The target was a bacterial DUF6985 domain-containing protein.

Target sequence: MKMNRKINDSIFGEMEYKFGWFKKEILNLWGNEYEVIIKALTYNENNITEAQRDSYLKLKNNINEISDKSLDFLKDYIVKNYKEKIERKEIFKLVFPKMILFKQNGDFGILCDTSLDEENGFVIIISPKYEVGIQDIFL

Starting minibinder sequence: SSEEKKEEVKAMAEELVEEVRKFVEKVKNAGGSIKDLKSLKEDAKEILRYKKALERKIKEVLEEE

Structure prediction before any mutation:
């Protein structure tokens, strides 16, 4: 049985391997603090890519813009697909950010749990473009 | 290359098996607290995501044959 391997990446910092390189981080999203998993997805303990590092910096340097836009796209998706009236406070009771997933090519999104679809959850894709759907569209 | 993708699929499958084995051991040792149950739930969801990723990789290999 192997223990989780650890690295200290120049951009991501200290990470462990479990289905990719991960760490926990507190992010300000939608006016709240969330403890999320930051995951640089790789397979077979392959190295974090430069594209993933660039995207993580993009997230950190543009967190306010990403927060605002991700919330707007999320609201539009929910209204369109669930026909529910969404007030700002209500969305925070329905959708919870859990992970920021960075694909090897640098595409990334916010994976969320939601009572609206507990089986599939939501993803808010940030790169290559803003798009909301069930998490499967980003796997 | 196709051969590199087949090796990646094998490595992913072996990783999945090991993580499921770890999950089973974690379940056996769980105390039943709310904290323990939430941790098991998060592990199960991650295993499911990885299984889906493996299926997509297999499909890619099969489409190249």
């Amino acid at each position: 049985m192997k223990m989780n391997r650890k690295i200290n990446d120049s951009i991501f910092g200290e990470m462990e391997y479990k289905f990719g390189w991960f760490k926990k981080e507190i992010l300000n999203l939608w006016g709240n603090e969330y403890e999320v998993i930051i995951k640089a997805l790789t397979y077979n303990e392959n190295n974090i890519t430069e594209a993933q590092r660039d995207s993580y910096l993009k997230l950190k340097n543009n967190i306010n813009e990403i927060s605002d836009k991700s919330l707007d796209f999320l609201k539009d998706y929910i209204v369109k697909n669930y026909k529910e009236k969404i007030e700002r406070k209500e969305i925070f009771k329905l959708v919870f950010p859990k992970m920021i997933l960075f694909k090897q090519n640098g595409d990334f999104g916010i994976l969320c749990d939601t009572s609206l679809d507990e089986e599939n959850g939501f993803v808010i894709i940030i790169s290559p473009k803003y798009e909301v759907g069930i998490q499967d569209i980003f796997l | 290359s196709s051969e590199e993708k087949k090796e990646e699929v094998k490595a992913m499958a072996e990783e999945l098996v090991e993580e499921v084995r770890k999950f089973v051991e974690k379940v056996k040792n769980a105390g039943g607290s709310i904290k323990d149950l939430k941790s098991l739930k998060e592990d199960a969801k991650e295993i499911l995501r990885y299984k889906k990723a493996l299926e997509r990789k297999i499909k890619e290999v099969l489409e190249e044959e």

All structures and binding effects described here were computed, and none was measured.

The first trial, E8D in the binder's first helix, left predicted binding about level with the starting design, which remained the reference, or best design so far. Asp8 lay against the target's Tyr43 as Glu8 had, suggesting that a shorter acid could fill the same role. Some packing against target Phe19 and Leu111 was lost elsewhere without an evident net cost.

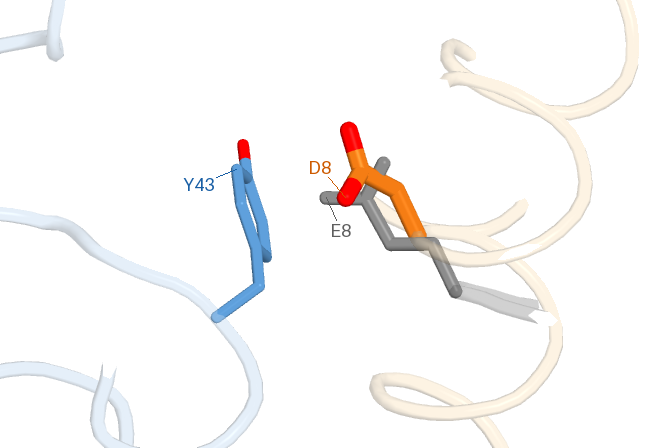
The E8D swap beside target Tyr43, with the old side chain in gray, the new one in orange and the target in blue. Dashes in these pictures mark polar contacts in a single prediction; the text follows the consensus of the predictions, so the two can differ.

The second trial paired E8D with R21A on the same helix, and the modelled interaction was again essentially unchanged. Asp8 stayed on target Tyr43, while trimming Arg21 to alanine removed its contact with target Met1. That contact at the end of the target chain seemed dispensable. Neither swap was kept.

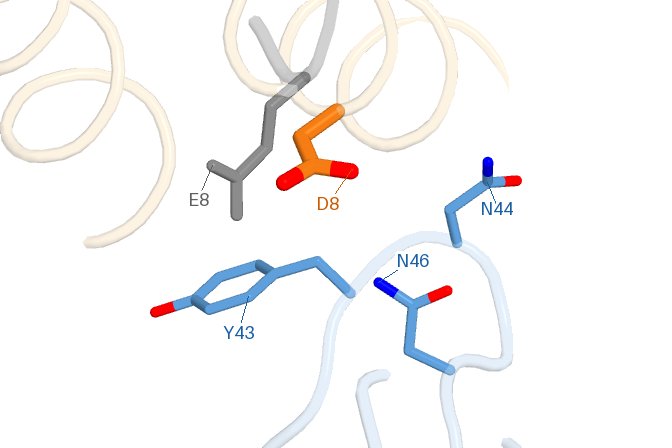
E8D in the second trial, with target Tyr43, Asn44 and Asn46.

E15D, in the middle of the first helix, produced a large predicted gain. Glu15 had rested against the target's Tyr17 and Phe19, hydrogen bonding to Tyr17 and to the Phe19 backbone. Asp15 kept its hold on Tyr17 but exchanged the Phe19 contacts for packing against target Tyr43 and a hydrogen bond to the backbone of target Asn44. Binder Lys22 also gained a hydrogen bond to target Asn4. Since the charge was unchanged, the benefit probably came from geometry: a side chain shorter by one methylene could link the Tyr17 strand to the Asn44 loop. This design became the reference.

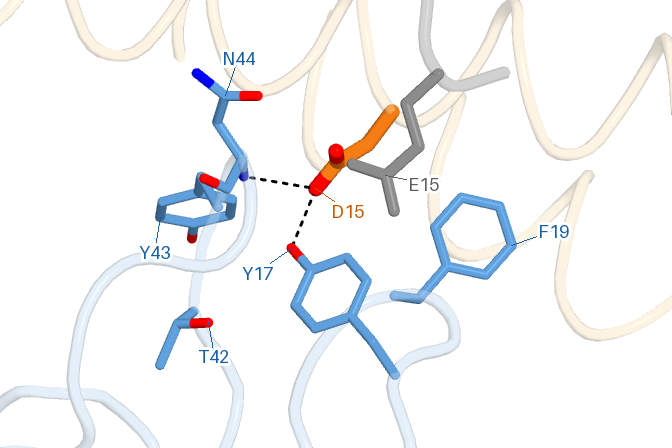
E15D among target Tyr17, Phe19, Thr42, Tyr43 and Asn44.

Adding A11D and E18I, both on the first helix, was predicted to boost binding further. Ala11 had only grazed target Tyr43 and Asn44, whereas Asp11 settled against both and hydrogen bonded to target Asn44 and Asn46, whose amides are natural partners for a carboxylate. Ile18 gave up the contact Glu18 had made with target Lys2. Elsewhere, binder Glu14 gained a hydrogen bond to Asn44, Asp15 reached target Phe19, and Glu46 formed a salt bridge with target Lys18. The contacts pointed toward Asp11, although this trial did not separate the swaps. Both were carried forward.

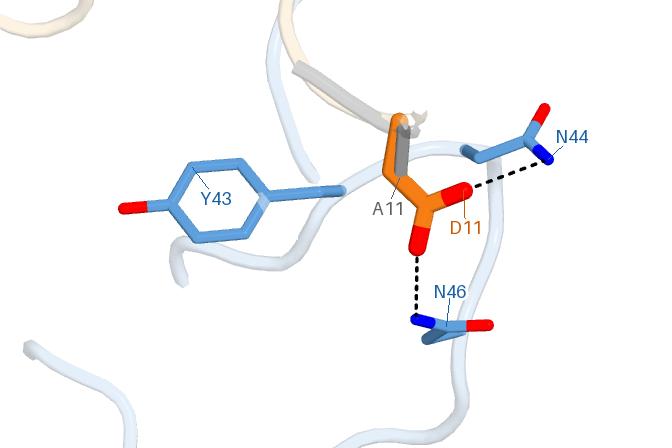
A11D beside target Tyr43, Asn44 and Asn46.

With Y50F, on the second helix, the modelled interaction got stronger. Both rings packed against the target's Phe19 and Tyr43, and the salt bridge from binder Glu46 to target Lys18 disappeared, so the contacts did not explain the gain. Possibly the tyrosine's projecting hydroxyl fitted poorly in this space. Phe50 joined Asp11, Asp15 and Ile18 in the reference.

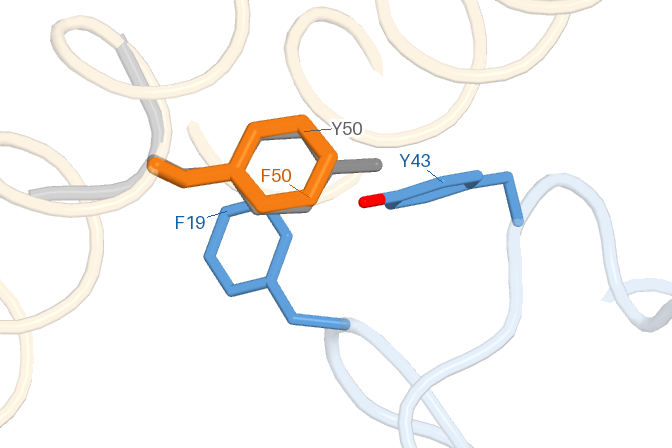
Y50F with target Phe19 and Tyr43.

The next trial combined E19Q on the first helix with R49Q on the second and gave a large predicted loss. Gln19 stayed on target Phe19 but no longer touched Lys18. Arg49 had stretched across target Leu111 and Leu139 and hydrogen bonded to the Phe138 backbone; the shorter Gln49 retained Leu139 and bonded to target Gln135 instead. Binder Asp11 also lost its hydrogen bond to target Asn44. Arginine's reach or the acid near Lys18 may have mattered, and the pair was dropped.

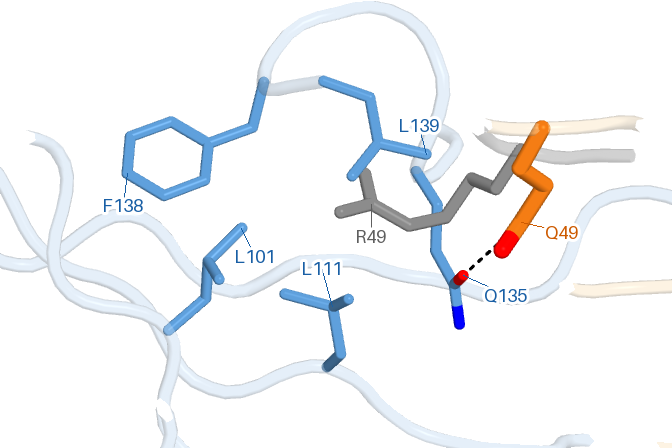
R49Q with target Leu101, Leu111, Gln135, Phe138 and Leu139.

I47K and A53I, both on the second helix, were expected to hurt binding severely and were not retained. Lys47 still touched target Phe19, but it placed a positive charge near target Lys18 where isoleucine had been neutral. Ile53 added bulk while contacting only target Leu139, as alanine had, and binder Arg49 lost its bond to the target's Phe138 backbone. Charge repulsion was a plausible cause, though crowding at position 53 could not be excluded.

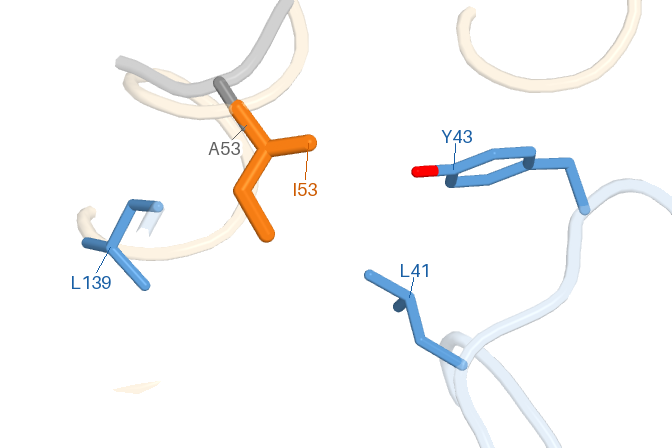
A53I near target Leu41, Tyr43 and Leu139.

Making I18E on the first helix together with R56M on the second had little net effect on predicted binding. The restored Glu18 formed a salt bridge with target Lys2. Met56 preserved the arginine's packing against target Leu139 but could not replace its hydrogen bond to the Asp136 backbone. Either both swaps were minor or their effects cancelled, and the reference stayed as it was.

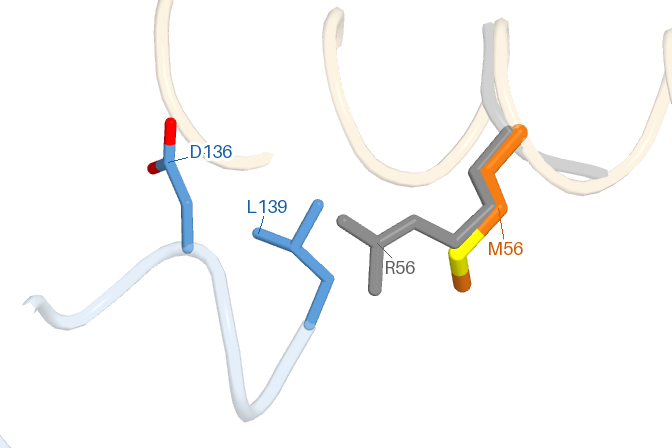
R56M beside target Asp136 and Leu139.

D11T, alone on the first helix, made the modelled interaction much weaker. Thr11 still touched target Asn44, but lost the packing against Tyr43 and the hydrogen bonds to Asn44 and Asn46. Binder Asp15 also slipped off target Phe19, and Arg49 lost its backbone bond to target Phe138. A neutral, branched side chain with a hydroxyl apparently could not engage this loop as the carboxylate did. The trial isolated the value of Asp11, which was retained.

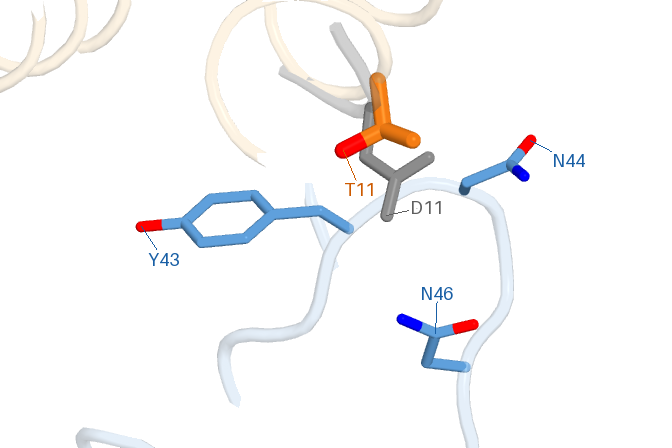
D11T with target Tyr43, Asn44 and Asn46.

The first-helix swaps E8I and M12F were predicted to diminish binding sharply. Both new side chains lay against target Tyr43, like those they replaced, but binder Phe50 lost contact with that ring. Binder Arg49 also shifted from target Leu111 and Phe138 toward Gln135. A rigid phenyl ring in place of flexible methionine may have disturbed the fit, and removing the acid at position 8 may have contributed. Neither swap went forward.

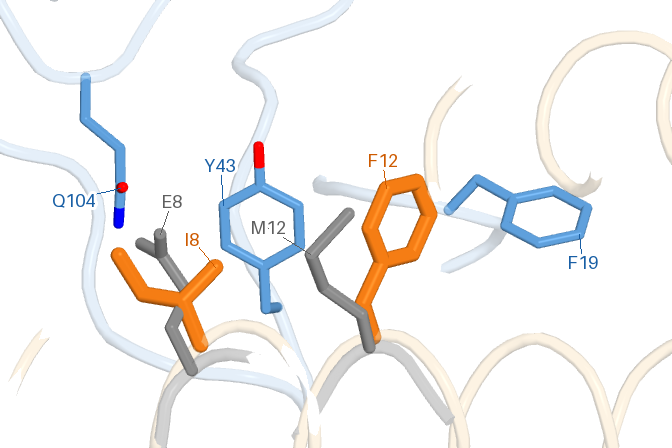
E8I and M12F with target Phe19, Tyr43 and Gln104.

Predicted binding held roughly steady with I34V and F50H on the second helix, leaving the reference in place. Position 34 had no lasting target contact with either residue. His50 kept target Phe19 but lost Tyr43, and the bond from binder Arg49 to the target's Phe138 backbone disappeared. Histidine's apparent acceptability suggested that the earlier advantage of phenylalanine over tyrosine had more to do with size or shape than with hydrophobicity alone.

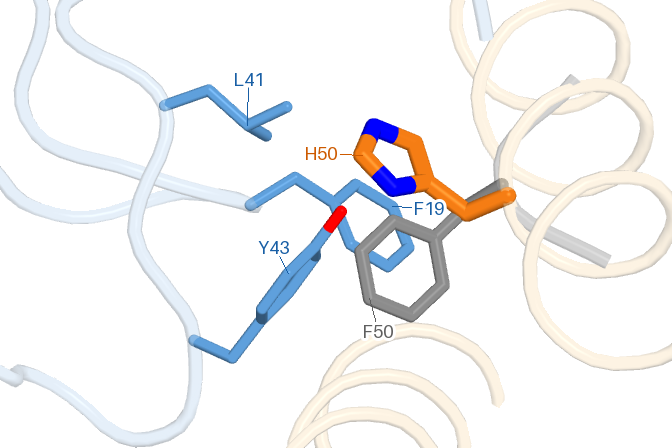
F50H among target Phe19, Leu41 and Tyr43.

A predicted loss followed D15T on the first helix and E46D on the second, and both were set aside. Thr15 hydrogen bonded to target Asn44 but gave up the aspartate's contacts with Tyr17, Phe19 and Tyr43, while binder Asp11 lost its bond to target Asn46. Asp46 preserved the packing against target Phe19 and the salt bridge to Lys39, and added a bridge to Lys18. New bonds from binder Glu19 and Lys22 to the target backbone did not make up the difference. Losing the link from position 15 to Tyr17 seemed the likelier cause, though the swaps were not tested separately.

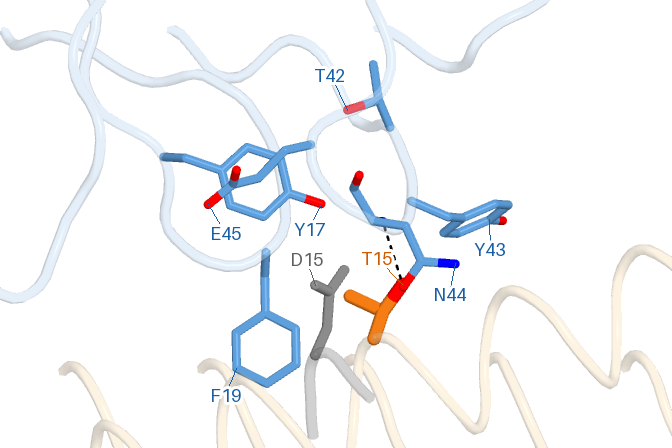
D15T with target Tyr17, Phe19 and the loop from Thr42 to Glu45.

E8H, early in the first helix, was expected to hurt binding and was not kept. His8 rested on target Tyr43 just as glutamate had, and the contact that disappeared was a distant one, the packing of binder Lys52 against target Asp136. The local contacts therefore offered little explanation. Because aspartate had been tolerated here, a preference for negative charge was a reasonable inference.

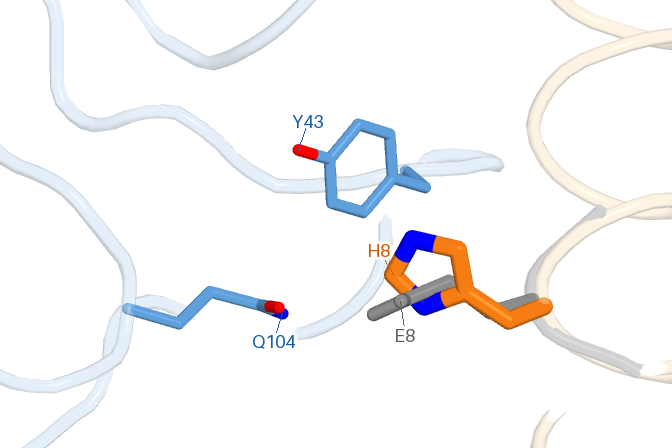
E8H near target Tyr43 and Gln104.

The charge reversal K52D, on the second helix, weakened the modelled interaction. Lys52 had packed against target Asp136 and Leu139 and formed a salt bridge with Asp136, whereas Asp52 made no stable contact. Binder Arg49 took over the pairing with Asp136 but left target Leu111, and binder Lys45 lost its bridge to target Asp113. This acidic part of the target appeared to favor a long, positive side chain, and Lys52 stayed.

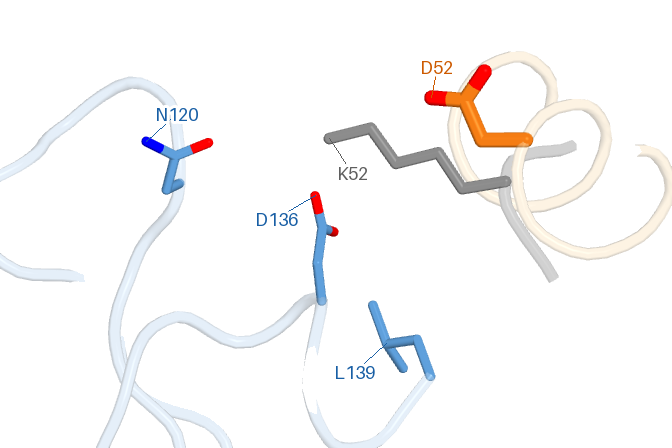
K52D with target Asn120, Asp136 and Leu139.

D15V on the first helix brought a large predicted loss. Valine touched only target Phe19, and its nonpolar side chain could not hydrogen bond to Tyr17 or the Asn44 backbone. The bonds from binder Asp11 to target Asn46 and from Arg56 to the target's Asp136 backbone also vanished. Taken with the glutamate and threonine variants, this suggested that position 15 needed both a carboxylate and a short reach. The reference kept its aspartate.

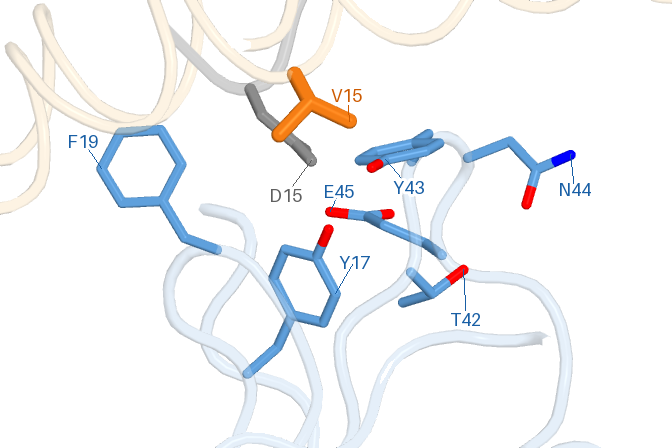
D15V beside target Tyr17, Phe19, Tyr43 and Asn44.

K22I on the first helix and A53F on the second were together predicted to diminish binding, and were discarded. Ile22 only brushed target Asn4, to which lysine had hydrogen bonded. Phe53 reached target Leu41 and Leu101 as well as Leu139, but binder Arg49 left Leu139, and both Arg49 and Arg56 lost their bonds to the target backbone. The added hydrophobic contact may have come at the neighboring arginines' expense, or the missing Asn4 bond may have outweighed it.

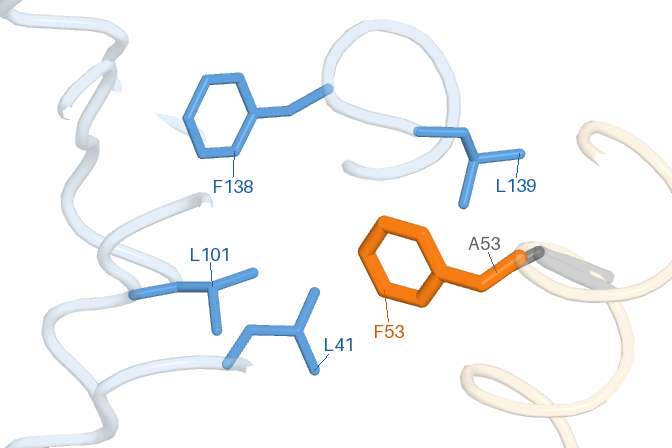
A53F among target Leu41, Leu101, Phe138 and Leu139.

With K22F on the first helix and K52R on the second, the modelled interaction got weaker, so neither was adopted. Phe22 lost the hydrogen bond to target Asn4 and merely skimmed Lys2 and Met3. Arg52 maintained the salt bridge with target Asp136 but no longer lay against Leu139. Both trials that replaced Lys22 fared worse, consistent with a useful Asn4 bond, although each included another swap that could have been responsible.

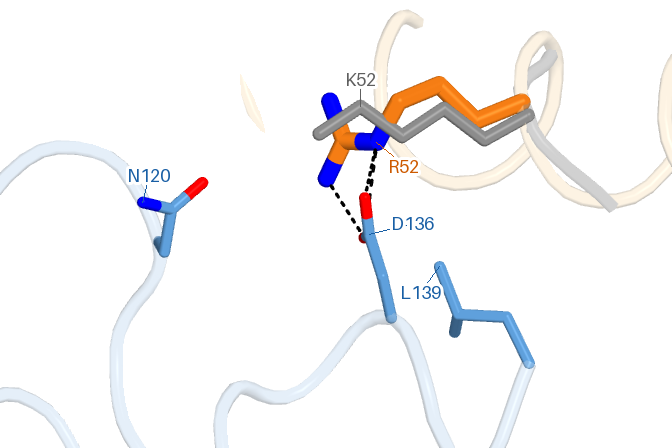
K52R beside target Asn120, Asp136 and Leu139.

The best design overall was the reference established in the fifth trial, carrying A11D, E15D, E18I and Y50F. It showed a large predicted gain over the start, and its interface was modelled with confidence.

Final sequence: SSEEKKEEVKDMAEDLVIEVRKFVEKVKNAGGSIKDLKSLKEDAKEILRFKKALERKIKEVLEEE

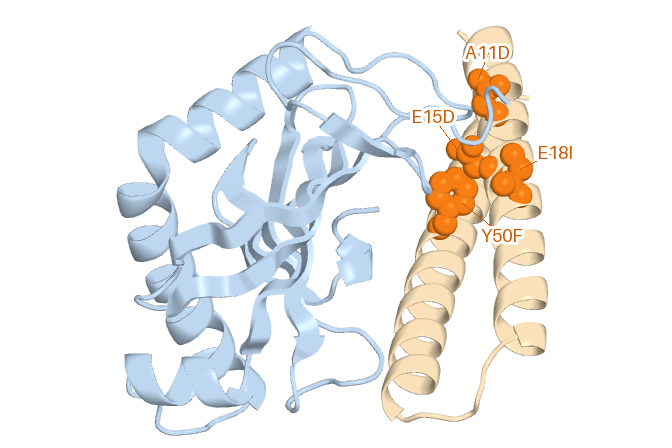
The whole final complex, with the target in pale blue, the binder in pale orange and the side chains from A11D, E15D, E18I and Y50F as orange spheres.

The predictions most clearly favored aspartates at binder positions 11 and 15, the first bonding to target Asn44 and Asn46 and the second joining target Tyr17 to the Asn44 backbone. Beside these polar anchors, binder Met12, Leu16, Ile47 and Phe50 covered the target's Phe19 and Tyr43. Phenylalanine was preferred to tyrosine at position 50, where histidine also seemed tolerable, and either acid suited position 8. Along the second helix, the favored design matched the target's charges, pairing binder Asp43 and Glu46 with target Lys18 and Lys39, and binder Lys45 and Lys52 with target Asp113 and Asp136. Of these, only Lys52 was tested alone. Paired swaps gave more tentative support to a long, basic Arg49 reaching the target's Phe138 backbone and to Lys22 bonding with target Asn4, while positions 18, 21, 34 and 56 appeared more permissive.

The predictions argued against lengthening Asp15, replacing either anchoring aspartate with a neutral branched residue, putting histidine at position 8 or reversing the charge at 52. With less certainty, they also disfavored a positive charge at 47 and extra bulk at 12 or 53. Overall, they favored precisely placed hydrogen bonds and complementary charges over added hydrophobic bulk.